# Side-chain replacements in a minibinder against an Apple domain-containing protein

The target, an Apple domain-containing protein from Roseobacteraceae, has the sequence: MTQKPCYGTMFPETLGGGADNGTVTGKVFGYDTVPRGLAGPKRTPNVDTKEWEECLKCEAFDSCYKLSSAKFTLLTAIDGPIQT

The starting binder, three helices in 73 residues, has the sequence: MELELLKELFKLKKLSPKEVKKNLQNLASDFIDAFKKNGGSSESIKALEKAAASALAEIEEFLEEAEKEEEKS

The two are predicted to dock like this:
Amino acid sequence: MTQKPCYGTMFPETLGGGADNGTVTGKVFGYDTVPRGLAGPKRTPNVDTKEWEECLKCEAFDSCYKLSSAKFTLLTAIDGPIQT
Amino acid sequence: MELELLKELFKLKKLSPKEVKKNLQNLASDFIDAFKKNGGSSESIKALEKAAASALAEIEEFLEEAEKEEEKS
Repeated sequence: MTQKPCYGTMFPETLGGGADNGTVTGKVFGYDTVPRGLAGPKRTPNVDTKEWEECLKCEAFDSCYKLSSAKFTLLTAIDGPIQT
Repeated sequence: MELELLKELFKLKKLSPKEVKKNLQNLASDFIDAFKKNGGSSESIKALEKAAASALAEIEEFLEEAEKEEEKS
């Protein structure tokens, strides 16, 4: 089975470097960042349901999700937790 | 990045299993809620719940292995 180029990319690969505004997204899952004044930026989860349904059809779905989520967990441990 | 490499990186960074578990649980909850708000099908939500539970169990397992190795050193 040849892995697709999107393998392991369901979650964002960056948190936007502390930006107050913007969107970070992987293939399926992401966050919208908006200013929240003195409380600091707010990150709102977003999903691409169309891309998720495509991933569900993939033979590598389980391993892709595991790798994608593990990579994002490591990213948040290094760069800091997501504030929602 | 290979899952085996991630296991070694988690060990190198000395990540707290408790904190990682909490982050994974919050991650799943956030995106399940996002699917519900965006009209996601029950099939999509159930698939995410199952995938998240499986990933959490696997990551907890290798974090516990890393913790044991640290205690022995």

The site is largely hydrophobic. Binder helix 1 lies along target L67, A70, K71 and L74. Helix 2 covers target F11, F72 and the strand residues F29–Y31 and P45–V47, while helix 3 meets target W52, L56, F61, Y65 and K66. All structures are modelled, and every statement about binding derives from a computed assessment of the interface rather than a measurement. Each design is built on, and compared with, the best design so far.

## L27D + A47M

Binder L27, in helix 2, rests on target F11 and F72, and A47, in helix 3, on target L56. In a word, the predicted effect is neutral, so the starting design stays. M47 keeps its partner, whereas D27 only grazes target Y31 and F72. The contacts do not explain why losing this hydrophobic packing is tolerated.

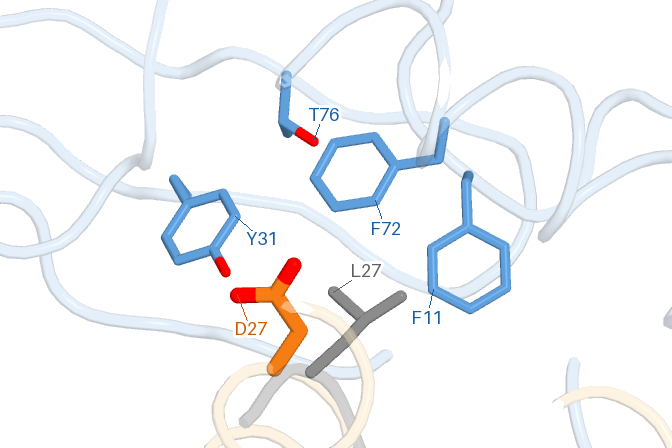
L27D beside target F11, Y31 and F72, with the old side chain gray, the new one orange and the target blue. Each close-up shows one of several predicted models, with close polar atoms joined by dashes; the text counts only contacts that most of the models share.

## S44N + L48Y

In helix 3, S44 forms a backbone hydrogen bond with target W52, and L48 sits among target F29, W52 and Y65. Engineered into the starting design, the pair is predicted to preserve binding, and is not retained. N44 keeps the bond and also leans on W52. Y48 meets the same rings as leucine, suggesting that either large side chain can fill this space.

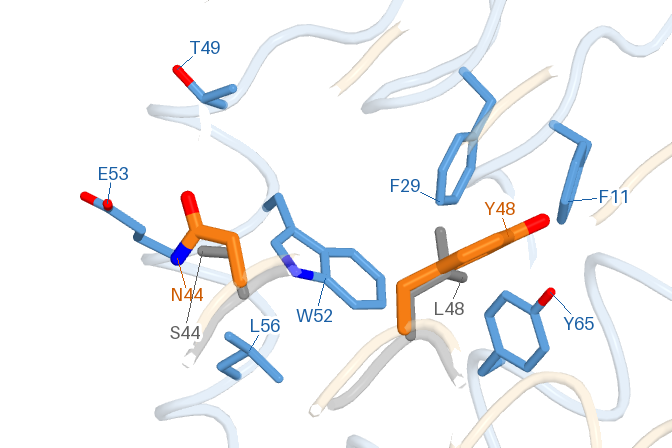
S44N and L48Y among target F29, W52 and Y65.

## L3K + G40S + S54E

L3, in helix 1, brushes target L67 and A70, and loop residue G40 brushes target T49. S54, in helix 3, hydrogen-bonds to target K66. With these replacements, predicted recognition continues essentially unaltered, and the starting design stands. K3 has no lasting contact, S40 remains marginal, and E54 gives up the bond and approaches the like-charged target D62. These positions appear peripheral.

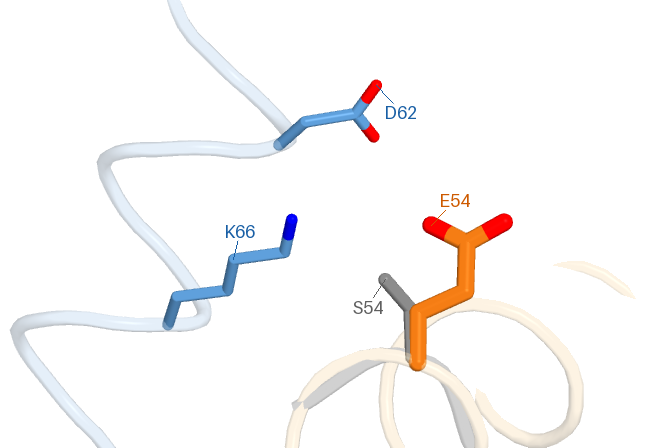
S54E near target D62 and K66.

## L24H + L27I + F35L + A52S

In helix 2, L24 grazes target S69 and T73, L27 lies on target F11 and F72, and F35 touches target F29, V47, T49 and W52. A52, in helix 3, hardly reaches target Y65. Carrying these replacements, the binder forms a stronger predicted interaction and becomes the best design so far.

H24 settles against target T73, I27 extends to target T73 and T76, and S52 hydrogen-bonds to target Y65. L35 retains only target V47, whose backbone now bonds to binder N38. Closer packing and new polar contacts may outweigh the lost ring, though no replacement is isolated.

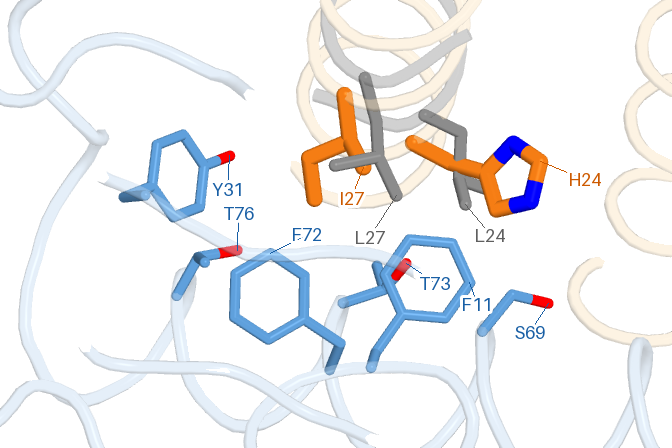
L24H and L27I beside target F11, S69, F72, T73 and T76.

## E2W + A47V + L48A + S52F

E2, near the N terminus, touches target L67. In helix 3, A47 meets target L56, L48 lies among target F29, W52 and Y65, and S52 bonds to that tyrosine. Predicted affinity falls, and the variant is set aside.

W2 stays on target L67, V47 adds target F61, and F52 trades its bond for packing on target F11 and Y65. A48 reaches only target W52, so an underfilled aromatic pocket is a plausible cause.

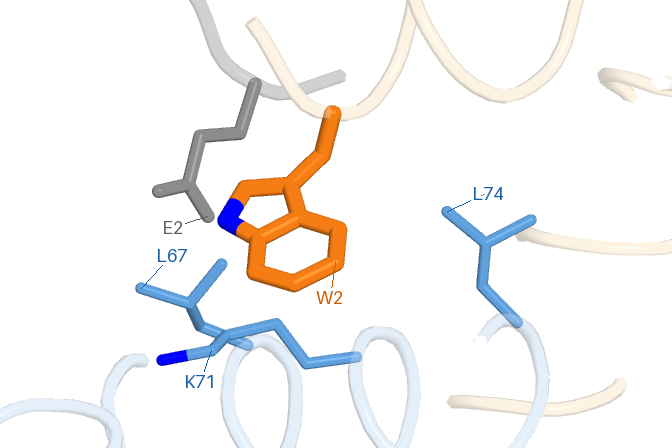
E2W near target L67, K71 and L74, with the old binder laid onto the new pose.

## L3M + N38D + L48Y + S54N

L3 has no stable partner, N38 in helix 2 bonds to the backbone of target V47, L48 fills the aromatic pocket, and S54 skims target K66. Predicted affinity is maintained, and the best design so far is unchanged.

M3 reaches target L67, D38 bonds to target T49, and N54 remains marginal. Y48 adds target F11 and bonds to target Y65, while binder S52 loses its own bond there. The polar contacts seem largely to be exchanged.

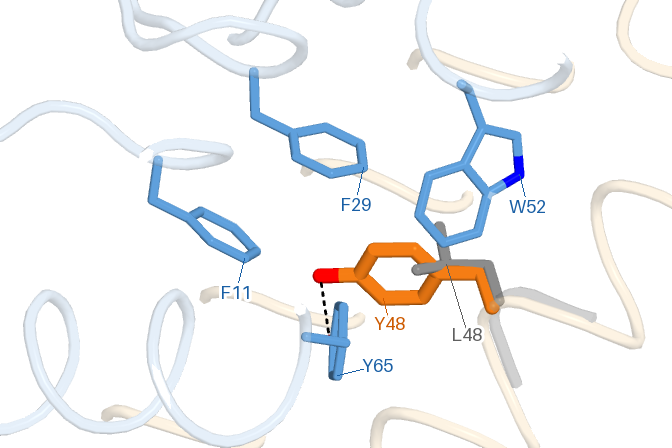
L48Y among target F11, F29, W52 and Y65.

## L9F + F10Q + L15F

In helix 1, L9 now only grazes target L74, and F10 has no lasting contact. L15, in the following loop, touches target A77. The predicted result is much better, and all three replacements are carried forward.

F9 rests on target A70, and F15 spreads across target L74, A77 and I78, while Q10 stays clear of the target. The new rings probably cover this hydrophobic helical face more fully than the leucines, although their individual shares are unknown.

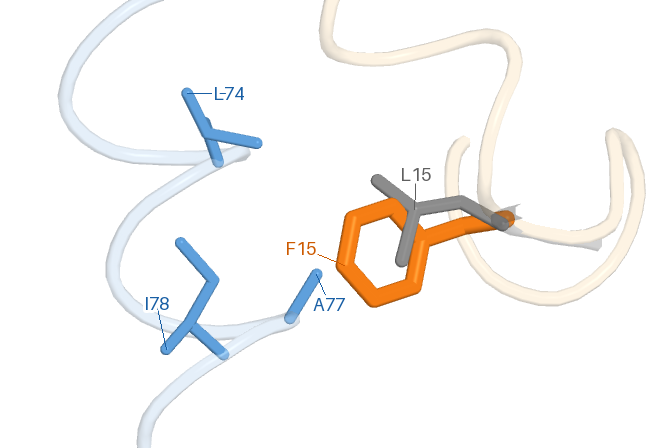
L15F against target L74, A77 and I78.

## A51F + S52F

In helix 3, A51 nestles against target F61 and Y65, and S52 bonds to Y65. Introducing both phenylalanines loosens predicted binding, so neither is kept. F51 adds target L56, and F52 meets target F11 in place of the bond. Binder I27 loses its contact with F11, which suggests that the added bulk competes with existing packing.

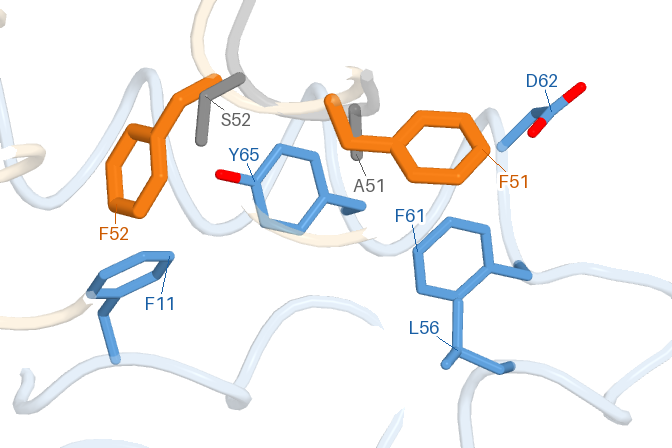
A51F and S52F near target F11, L56, F61 and Y65.

## L12R + I27M + L35I + S54T

L12, in helix 1, covers target T73 and L74. I27 touches target F11 and F72, L35 touches target V47, T49 and W52, and S54 skims target K66. Recognition is predicted to deteriorate sharply, and the design is dropped.

R12 makes no stable contact, and binder E2, E4 and L5 also lose interactions. M27 adds target S69, I35 keeps only target V47, and T54 stays marginal. A charge at the hydrophobic position 12 may unsettle helix 1.

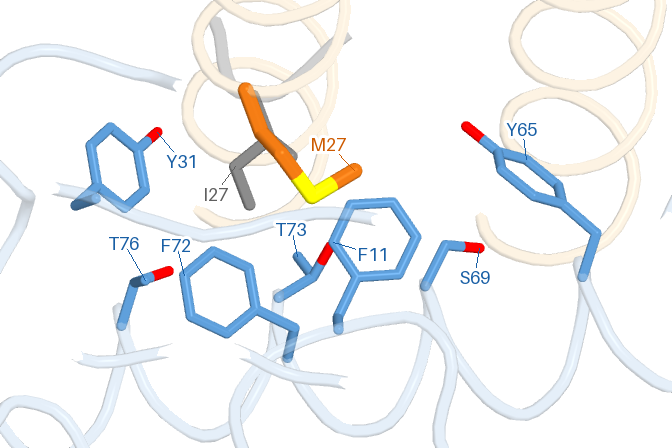
I27M beside target F11, S69 and F72.

## L12I + F15N + A47P

L12 lies on target T73 and L74, F15 on target L74, A77 and I78, and A47 on target L56. The modelled interaction is far weaker than that of the best design so far, which stands. I12 loses T73, and the small, polar N15 scarcely reaches A77 and I78. Uncovering this patch is a likely cost, and P47, though still touching L56, may strain helix 3.

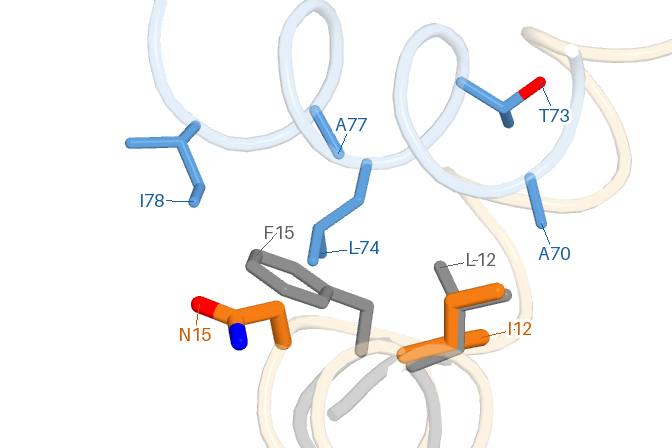
L12I and F15N opposite target T73, L74, A77 and I78.

## F31Y + L35I

Binder F31, in helix 2, sits among target F11, F29–Y31 and P45–V47, and L35 touches target V47, T49 and W52. For this variant predicted affinity rises, making it the best design so far.

Binder Y31 keeps most of the ring's packing, reaches target I82 and hydrogen-bonds to the backbone of target G30. I35 touches only target V47. Elsewhere, binder H24 bonds to target S69 and binder D30 to target Q83. The hydroxyl plausibly anchors the ring, but the replacements are not separated.

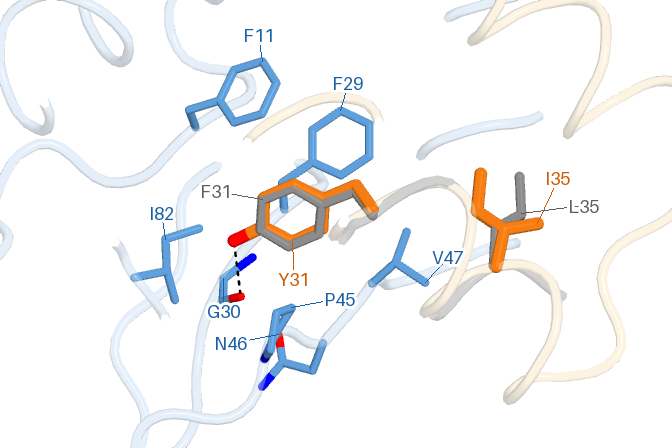
F31Y and L35I among target F11, F29, G30, P45, V47 and I82.

## K11V + N23I

K11, in helix 1, leans on target L74, and N23, in helix 2, on target T76. Predicted affinity decreases greatly, and neither replacement is adopted. V11 keeps its partner and I23 adds target T73 and A77, but the bonds from binder H24 and D30 disappear. The extra hydrophobic contact may come at the price of shifting helix 2.

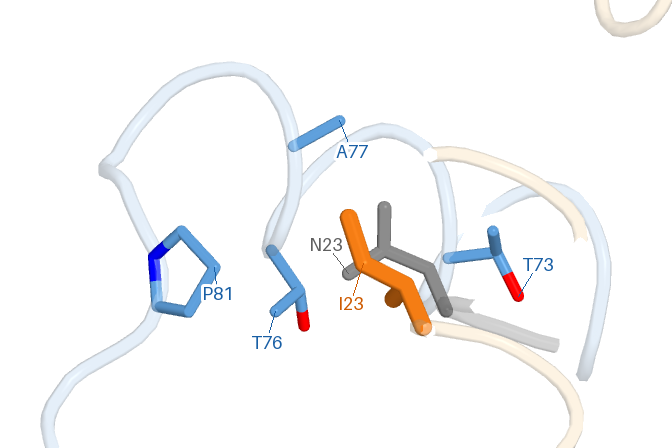
N23I beside target T73, T76 and A77.

## F9L + L12K + V20A + I27L

F9 rests on target A70, and L12 on target T73 and L74. In helix 2, V20 grazes target T73, while I27 spans target F11, F72, T73 and T76. The predicted outcome is much worse, so the best design so far remains.

L9 and A20 barely reach the target, L27 loses both threonines, and K12, like arginine earlier, finds no stable partner. Binder E4, L5 and E8 lose contacts too, consistent with a poorly seated helix 1.

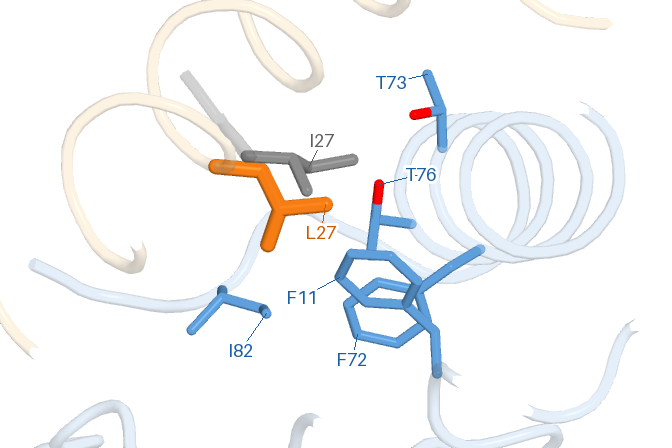
I27L near target F11, F72, T73 and T76.

## N23K + I35K

In helix 2, N23 touches target T76 and I35 touches target V47. Together the lysines loosen predicted binding severely and are discarded. K23 adds target A77 and K35 adds target W52, but neither gains a salt bridge, and binder L12, F15 and H24 lose packing. Uncompensated charge against nonpolar surface is a likely penalty.

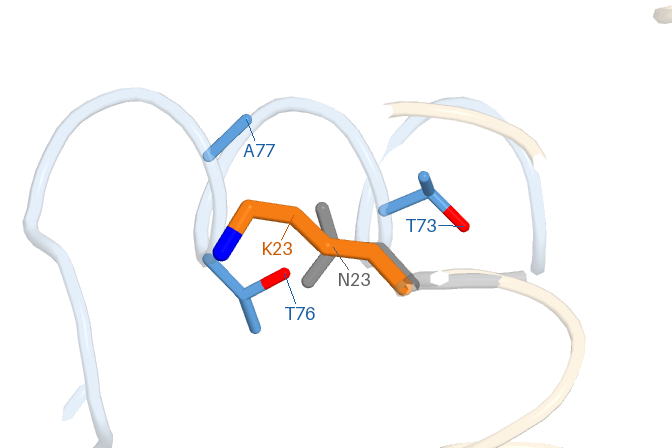
N23K beside target T73, T76 and A77.

## E4N + E8M + Y31T + A55M

In helix 1, E4 touches target L67, and E8 target L67 and K71. Binder Y31 fills its pocket and bonds to target G30, while A55, in helix 3, meets target Y65 and K66. Predicted recognition deteriorates greatly, and the design is not kept.

N4 retains its partner, and M8 and M55 both shift onto target A70, which binder F9 leaves. T31 touches only target F29. The emptied pocket is a probable cause, perhaps compounded by crowding at A70.

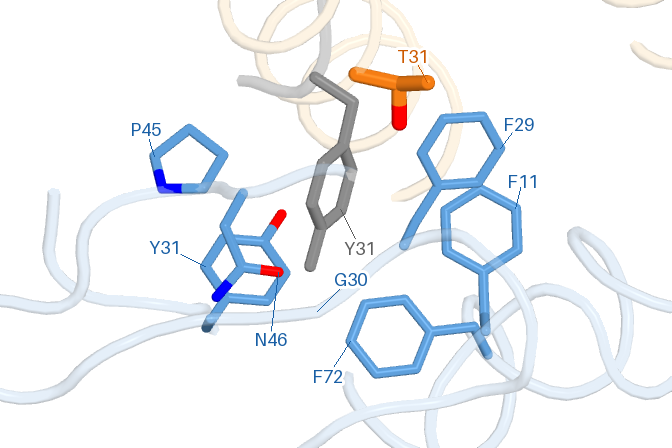
Y31T near target F11, F29, G30 and P45.

## E4A + D30L

E4 touches target L67, while D30, in helix 2, rests on target P45 and bonds to target Q83. The resulting interaction is predicted to be far weaker, and both original residues stay. A4 still meets L67. L30 cannot form the side-chain bond and instead touches target I82, which binder Y31 loses. This edge of the site may need a polar partner.

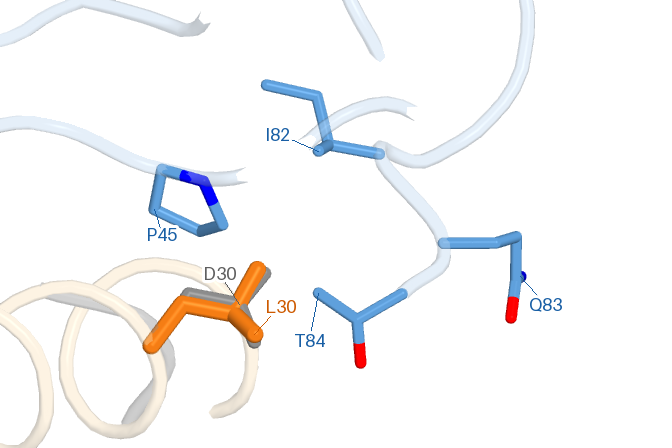
D30L beside target P45, I82 and Q83.

## E8Q + L12M + E19P

E8 lies against target L67 and K71, L12 covers target T73 and L74, and E19, in helix 2, brushes target A77. Predicted affinity falls steeply, and the variant is dropped.

Q8 moves from L67 to L74, M12 moves from T73 to target A70, and P19 has no lasting contact. Binder F9 loses A70, and the H24 and D30 bonds vanish. Hydrophobicity alone may not suffice at position 12, although the proline could also disturb helix 2.

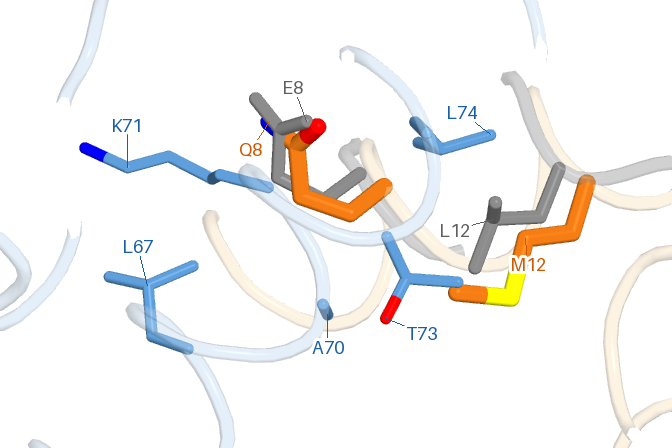
E8Q and L12M along target L67, A70, K71, T73 and L74.

## E4D + N23T + D30N + Y31V

E4 touches target L67 and N23 target T76, while binder D30 and Y31 bond to target Q83 and G30, respectively. Predicted affinity decreases sharply, leaving the best design so far in place.

D4 keeps its contact and T23 adds target T73. N30 no longer bonds to Q83, and V31 reaches only target F11 and F29. Like threonine, valine seems too short for this pocket.

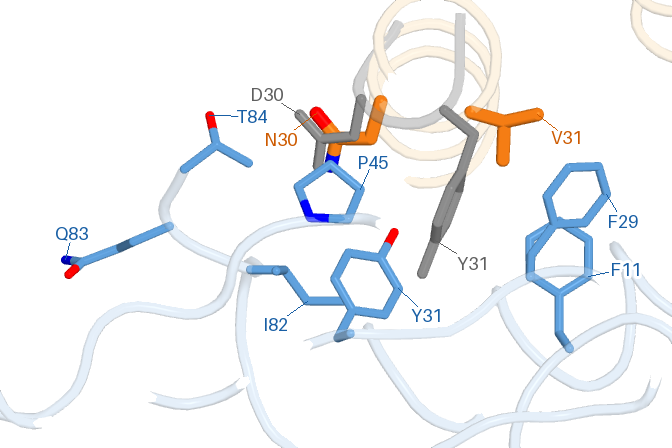
D30N and Y31V near target F11, F29, P45 and Q83.

## Y31F + S44A

Binder Y31 bonds to the backbone of target G30 and reaches target I82, while S44 makes a backbone bond with target W52. The predicted verdict is worse, and the pair is not adopted.

A44 preserves its backbone bond. F31 still packs broadly but loses the G30 bond and I82, and binder D30 releases target Q83. Together with the earlier F31Y design, this points to the hydroxyl, though S44A may contribute.

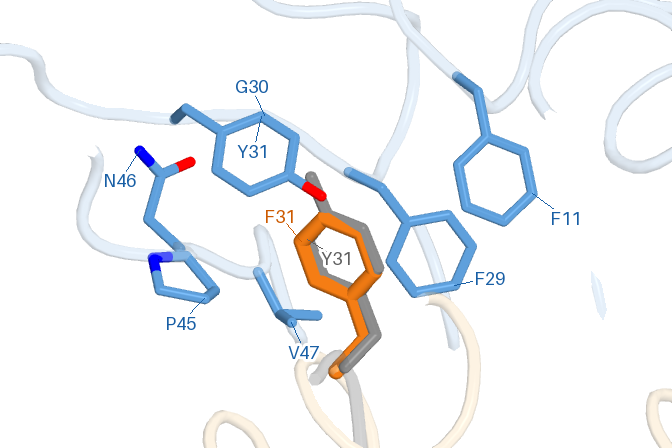
Y31F among target F11, F29, G30 and P45.

## The final design and what the target favors

The best design overall combines L9F + F10Q + L15F + L24H + L27I + F31Y + F35I + A52S. Its interface is modelled with confidence, and it is predicted to bind far better than the starting design.

Its sequence is: MELELLKEFQKLKKFSPKEVKKNHQNIASDYIDAIKKNGGSSESIKALEKASASALAEIEEFLEEAEKEEEKS

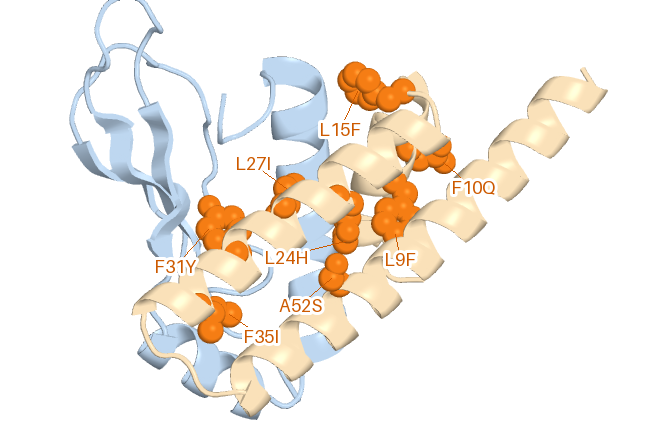
The final complex, with the target pale blue, the binder pale orange and side chains that differ from the start as orange spheres.

Because replacements always came in groups, preferences at single positions are inferences. Along the target helix from A70 to I78, the predictions favor hydrophobic cover from binder F9, L12 and F15. In helix 2, they favor histidine at 24 against target S69 and T73, isoleucine at 27 against target F11 and F72, and an aliphatic residue at 35 on target V47. Position 31 calls for an aromatic ring, preferably a tyrosine that bonds to target G30, with aspartate at 30 facing target Q83. In helix 3, leucine or tyrosine suits position 48 among target F29, W52 and Y65, while E58 forms a salt bridge with target K66.

The predictions disfavor positive charge at binder positions 12, 23 and 35, short side chains at 15, 31 and 48, and added bulk at 51 and 52. Extra hydrophobic contact is a poor guide by itself, since it often accompanies the loss of neighboring packing or hydrogen bonds.